# Designing a minibinder against CyaY

A tryptophan on the beta sheet of CyaY, a bacterial iron-sulfur cluster assembly protein, marked the site studied here, with small nonpolar residues and charged side chains nearby. All structures and outcomes below were computed predictions, and none was tested experimentally.

Target sequence: MEETEFNTLAEATLARIERALDACAADIDYELQAGGVLELEFGDGSKIIINRHAAAREIWVAARSGGFHFRHEDGRWIGTRDGAELFEALGRLASDQAGEAVSFA

Starting minibinder, 74 residues: QHRRLSPEEYQRLAARLGVTLTRPARASSPEGEIVIIYALLMNQFAQEHGRSPTDEEFDELWREAKRHYEELAQ

Predicted complex (target, then binder):
Amino acid sequence: MEETEFNTLAEATLARIERALDACAADIDYELQAGGVLELEFGDGSKIIINRHAAAREIWVAARSGGFHFRHEDGRWIGTRDGAELFEALGRLASDQAGEAVSFA
Amino acid sequence: QHRRLSPEEYQRLAARLGVTLTRPARASSPEGEIVIIYALLMNQFAQEHGRSPTDEEFDELWREAKRHYEELAQ
């Protein structure tokens, strides 16, 4: 995957996450920082940070439970360790930190 | 030991690590502050190595984030 294609796909993915957060009833604040870093803050003060690393061609997620990284495969972002799909994994992480069901799908 | 880090302290840390943080970062818990520092360290890693960390490197970055938080929060 070329870097330009990765950047385009990663930007679209972050925008989709933002739209899901806008539609979400849970108490989650977010801010898109320069460089394409998306920062979520939950009601208990915990964070999820979603970042992209073009050199690795990956999206990286830092959450209370640890770090996760995803590569693009056939139209989806797939976890490099466990094969989890990005939006499903974010749903689990955000639900745990929000204390209520959150979906990004 | 649990003092809240200022946006300026996060900016100075980002600058020392050679990573960009263009908006103030703040968290309302120690765990949230450590996650912010951890994300900065992961950015530094990507810039230096151009690859994903191994599981052991991830664990070391997490320990390093906690050390940075403790030093800054004094």

Each trial mutated the template, meaning the best binder so far, and was compared with it. Mutations were carried forward only where stated.

1. L21E put an acid in place of a loop leucine that had no steady target contact. Computed binding was unaltered. The glutamate found no lasting partner either, suggesting that this position mattered little, although binder R23 and N43 lost polar links to the target.

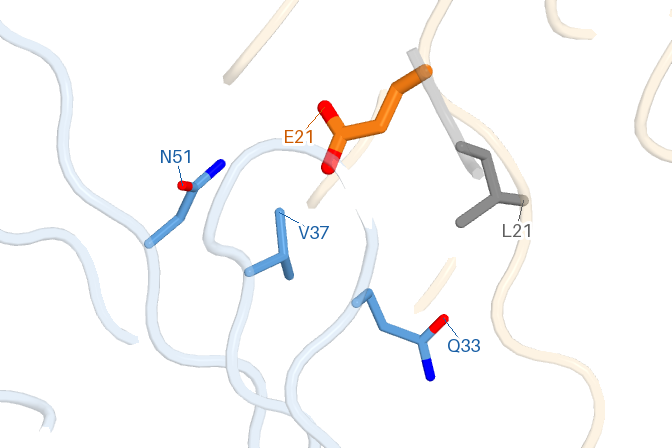
L21E, with the old side chain in gray, the new one in orange and target Q33, V37 and N51 in blue. Only one of the repeated predictions is pictured each time, with dashes for its possible hydrogen bonds; the text goes by what most predictions agree on, which may be fewer bonds.

2. G50F added an aromatic ring to a loop glycine that grazed target A55. The prediction was no change in binding. The ring rested against A55, perhaps too small a surface to reward it.

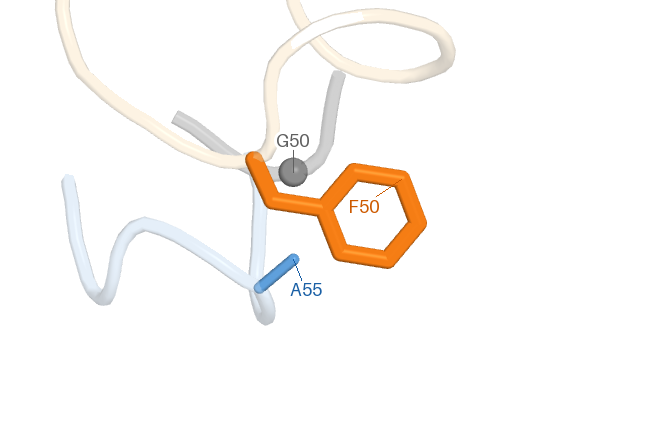
G50F with target A55.

3. G32Q and M42V altered helix 2, where the glycine brushed target G45, S46 and K47 and the methionine lay against target W60 and A62. Together they likely made a far looser binder. No reliable bound arrangement emerged. Glutamine may have crowded the target, or valine fallen short of W60, but the effects were not separable.

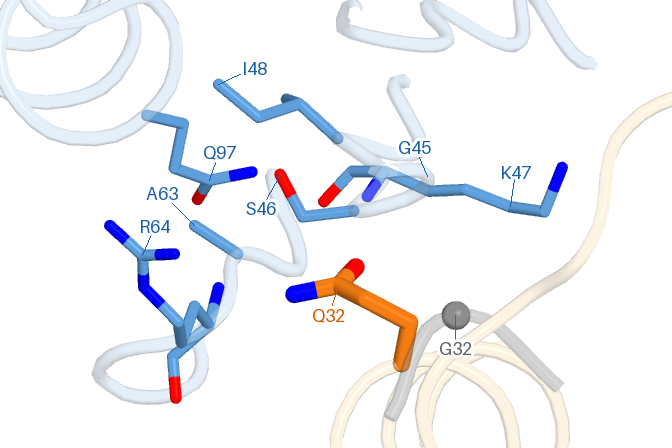
G32Q with target residues including G45, S46, K47 and R64.

4. A27G trimmed a loop alanine touching target K47, and Y38R replaced a helix 2 tyrosine covering target A62, G66 and G67. Computed binding was much weaker. The binder could not be placed with confidence. A flexible, charged arginine may have suited that flat patch poorly, and glycine may have loosened the loop.

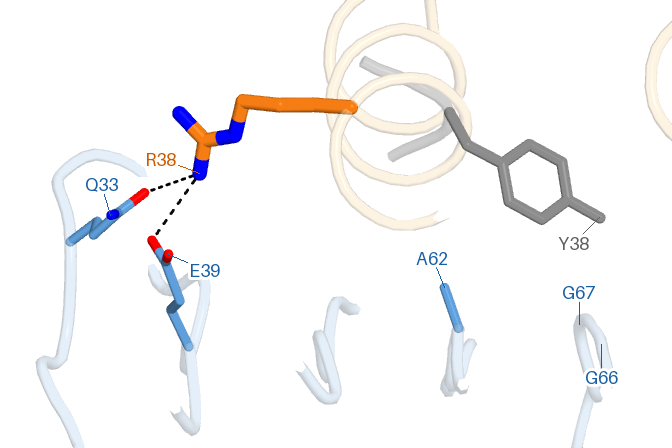
Y38R with target residues including A62, G66 and G67.

5. A27S and G32S added hydroxyl groups at the loop alanine against target K47 and the helix 2 glycine skimming target G45, S46 and K47. The prediction was a worse binder. Its placement was uncertain, possibly because even serine was too large or polar for one of these spots.

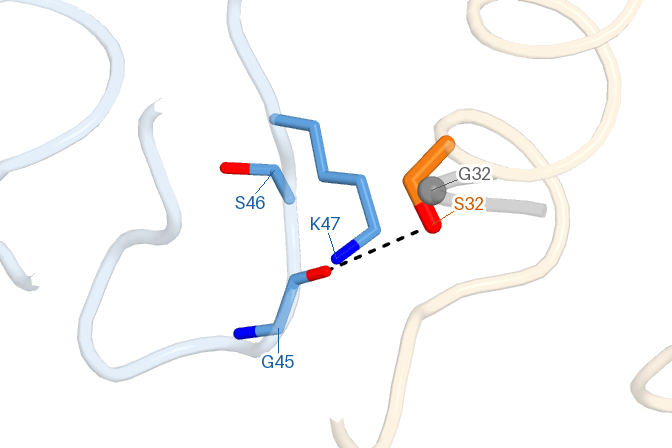
G32S with target G45, S46 and K47.

6. E31D shortened a binder glutamate in helix 2 that lacked a steady partner. This likely made a tighter binder, and it became the template. The aspartate lay against target R64 and formed a salt bridge with it, while binder D55 gained a backbone hydrogen bond to target R81. The shorter side chain probably held the same charge in a more useful place.

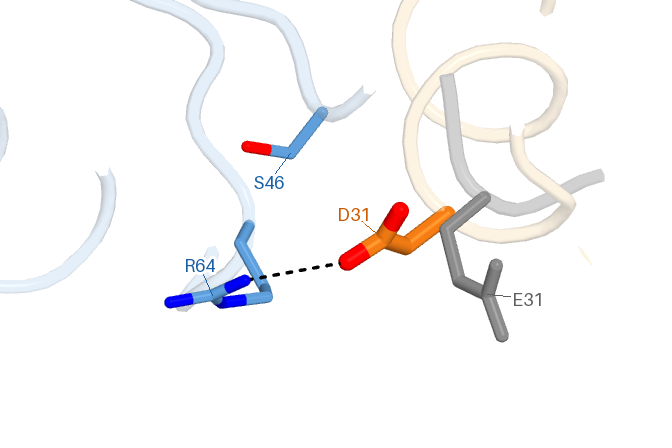
E31D with target S46 and R64.

7. G32D changed only the helix 2 glycine beside target G45, S46 and K47. Computed binding was much weaker. No dependable complex emerged, despite the positive charge nearby. Together with trials 3 and 5, this suggested that the helix passed too close to the target to fit a side chain here.

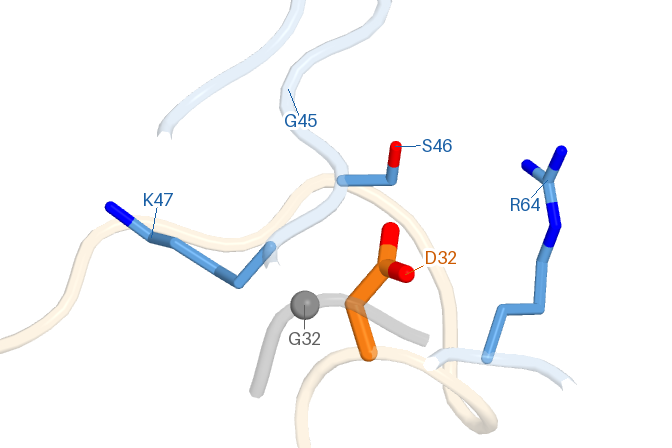
G32D with target G45, S46, K47 and R64.

8. R23V replaced a loop arginine that touched target Q33 and formed a salt bridge with target E31. No change in binding was predicted. Valine settled against target Q33, V37 and I49, and binder P24 also reached Q33, so new packing may have offset the lost charge pair.

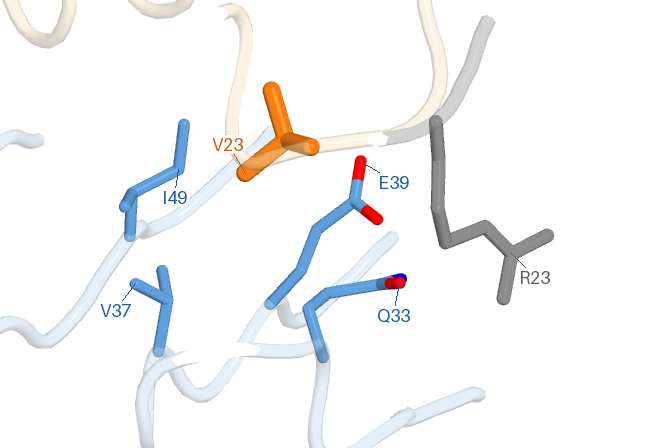
R23V with target Q33, V37, E39 and I49, the old binder superimposed on the new pose.

9. M42F exchanged the helix 2 methionine resting on target W60 for an aromatic residue. This likely made a looser binder. Its position on the target was unclear. A flexible methionine presumably fitted around the tryptophan in a way that a rigid ring could not.

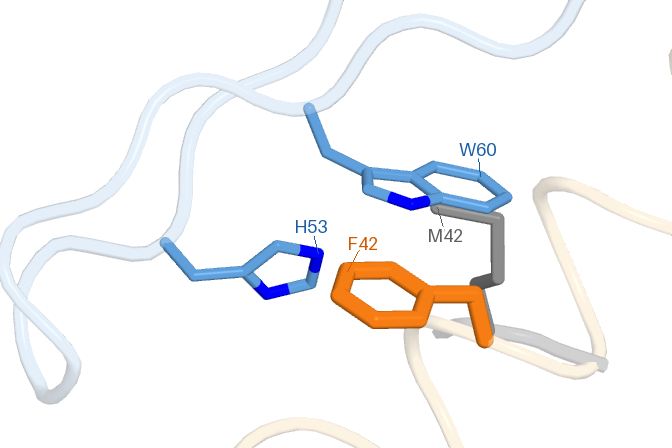
M42F with target H53 and W60.

10. G50Q gave a polar side chain to the loop glycine near target A55. Computed binding was unaltered. Glutamine leaned on A55, and contacts rearranged around binder residues 26 to 28. As with phenylalanine, covering this alanine seemed to add little.

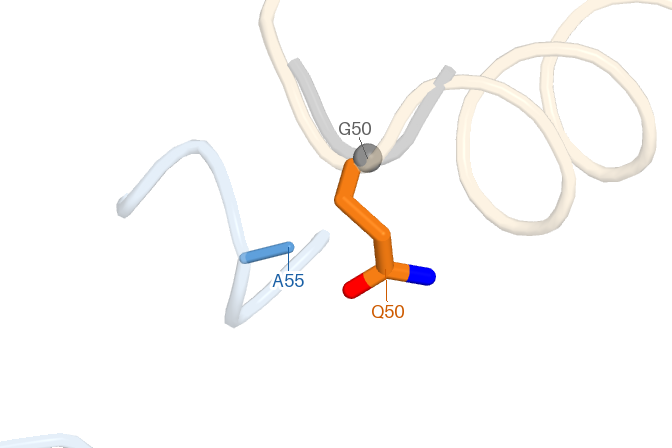
G50Q with target A55.

11. S29N changed a loop serine hydrogen-bonded to the backbone of target G45, and D31E lengthened the helix 2 aspartate paired with target R64. The prediction was a worse binder. Asparagine bonded to the backbone of target D44 instead, while glutamate touched R64 without a salt bridge. Losing that bridge was a plausible cause given trial 6, although S29N may have contributed.

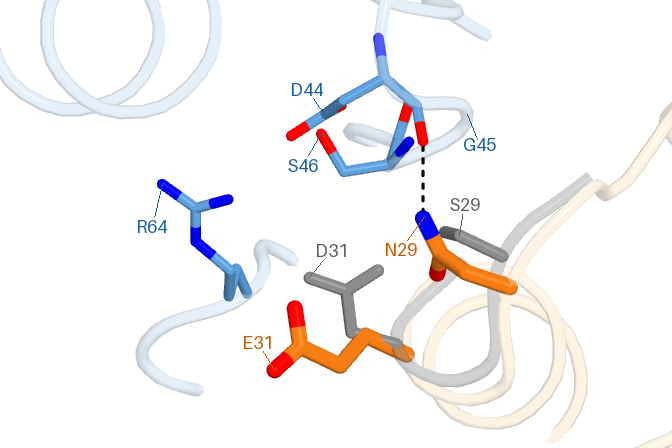
S29N and D31E with target D44, G45, S46 and R64.

12. A27W greatly enlarged the loop alanine against target K47. The binder was likely neither tighter nor looser. Tryptophan lay over target D44 and G45, and its backbone hydrogen-bonded to K47. Other contacts came and went, suggesting that the loop could adjust to the bulk without net benefit.

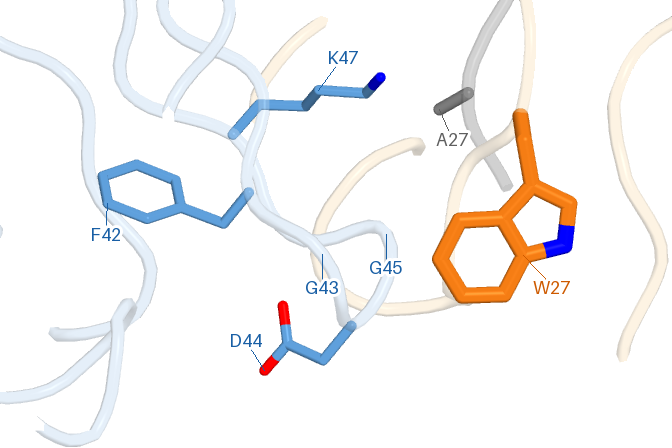
A27W with target residues including D44, G45 and K47.

13. I36V shortened a helix 2 isoleucine against target K47, and S52V replaced a loop serine hydrogen-bonded to target E58. Computed binding was weaker. The binder shifted, with V36 still on K47 and V52 against target A56 and W60. The lost hydrogen bond or the smaller helix residue could have been responsible.

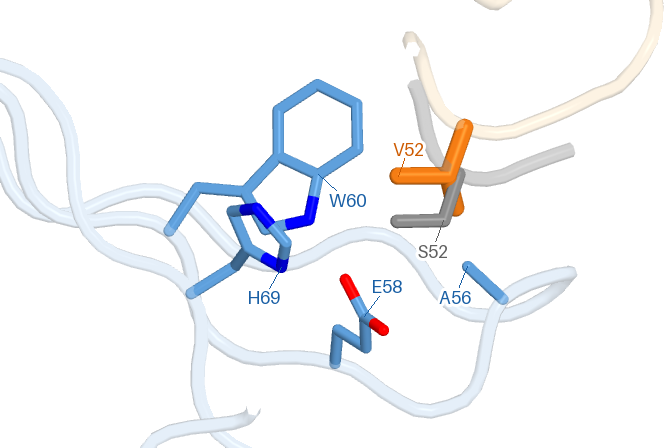
S52V with target A56, E58, W60 and H69.

14. T22P changed a loop threonine on target A34, and W62H changed a helix 3 tryptophan on target R64 and G66. The prediction was a far better binder, which became the template. Proline only grazed target Q33, and histidine skimmed target A63 through G66. Binder R26 gained a salt bridge to target D29, but that had also appeared without benefit in trials 10 and 12. The contacts did not explain the gain; proline may have stiffened the loop, or histidine relieved crowding.

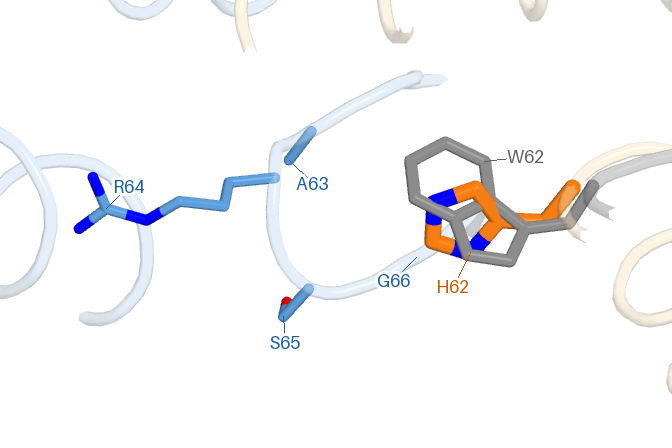
W62H with target A63, R64, S65 and G66.

15. S29Y and G50I enlarged two loop residues, the serine bonded to the backbone of target G45 and the glycine brushing target A55 and A56. The pair likely made a looser binder. Tyrosine kept no steady contact, while isoleucine rested on A55. Since position 50 had tolerated other side chains, losing the serine's hydrogen bonds seemed the likelier cause.

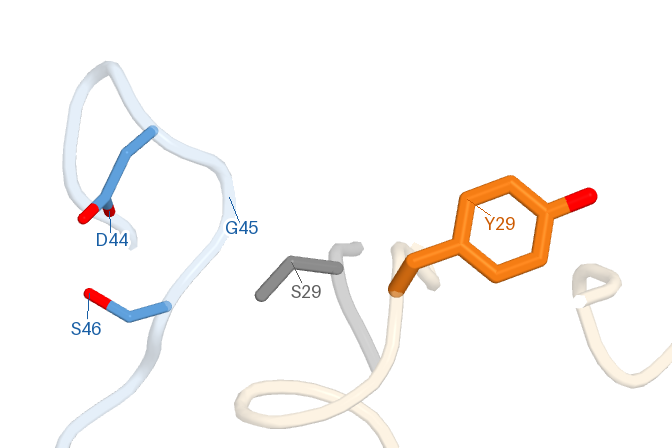
S29Y with target D44, G45 and S46.

16. R26S removed a loop arginine paired with target D29 and E41, and V35T altered a helix 2 valine against target K47, I49, A62 and A63. Computed binding was tighter, and both mutations entered the template. The serine's backbone bonded to K47, threonine kept all those valine contacts except A63, and binder R23 regained its salt bridge to target E31. The loop may have seated better, but neither mutation was tested alone.

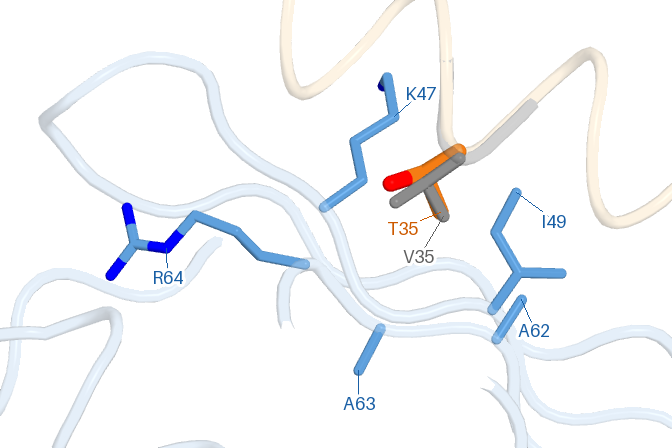
V35T with target K47, I49, A62, A63 and R64.

17. E9D shortened a helix 1 glutamate with no lasting target contact. The prediction was a better binder, and it became the template. Aspartate made no steady contact either, so the interface offered no explanation.

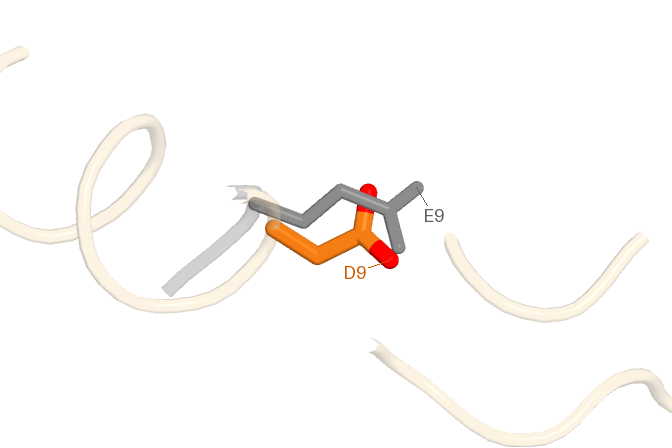
E9D, with no target residue close enough to be drawn.

18. Y38M and F45M removed two helix 2 rings. The tyrosine had covered target A62, G66 and G67 and bonded to the G67 backbone, while the phenylalanine had touched target W60. The binder was likely neither tighter nor looser. Its M38 retained only A62 and its M45 scarcely reached W60, but binder H62 settled on target S65 and G66, perhaps compensating.

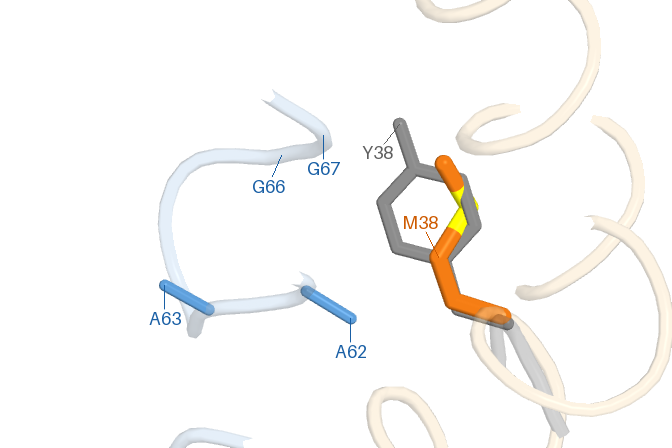
Y38M with target A62, A63, G66 and G67.

19. I36H replaced the helix 2 isoleucine on target K47, and D59E lengthened a helix 3 aspartate paired with target R81. Computed binding was much weaker. Histidine lay on target I49 instead, glutamate lost the salt bridge, and binder S26 and A27 let go of K47. Disruption around either K47 or R81 could have accounted for the drop.

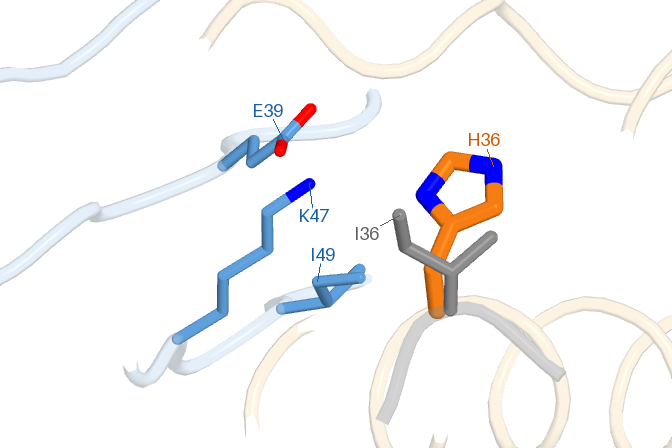
I36H with target E39, K47 and I49.

The best design came from trial 17. It carried E9D, T22P, R26S, E31D, V35T and W62H, and was predicted to bind far better than the starting design, with a confidently modelled interface.

Final sequence: QHRRLSPEDYQRLAARLGVTLPRPASASSPDGEITIIYALLMNQFAQEHGRSPTDEEFDELHREAKRHYEELAQ

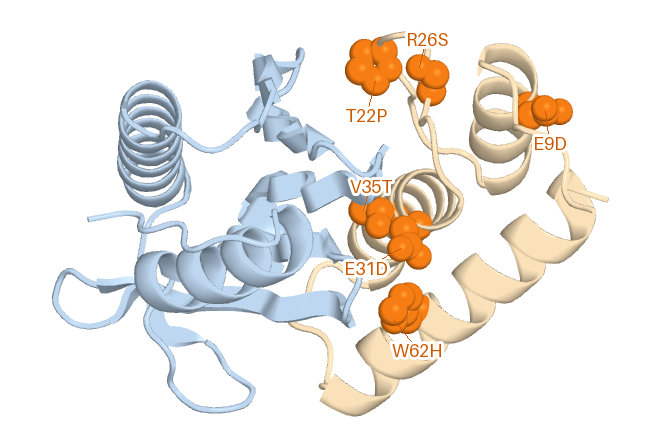
The final complex, with the target in pale blue, the binder in pale orange and side chains that differ from the start as orange spheres.

The predictions favored a binder whose helix 2 lay close against the CyaY sheet. That meant glycine at binder position 32, a short acid at 31 for target R64, and a flexible methionine at 42 against target W60. Binder T35, I36 and A39 covered target K47 and I49. At position 38, tyrosine or methionine served over target A62, although methionine was tried only in a pair.

Around that helix, the favored design kept small hydrogen-bonding serines at 29 and 52, facing target G45 and E58, and aspartate at 59 for target R81. The predictions also preferred binder P22 with H62 and S26 with T35, each supported only as a pair, and D9 for no evident reason. Binder positions 21, 23, 27 and 50 accepted substantial single changes without predicted gain.

The clearest things to avoid were a side chain at binder position 32 and a rigid ring at 42. Paired mutations argued, less directly, against arginine at 38, replacing I36 or either serine at 29 and 52, and lengthening the aspartates that met the target's arginines.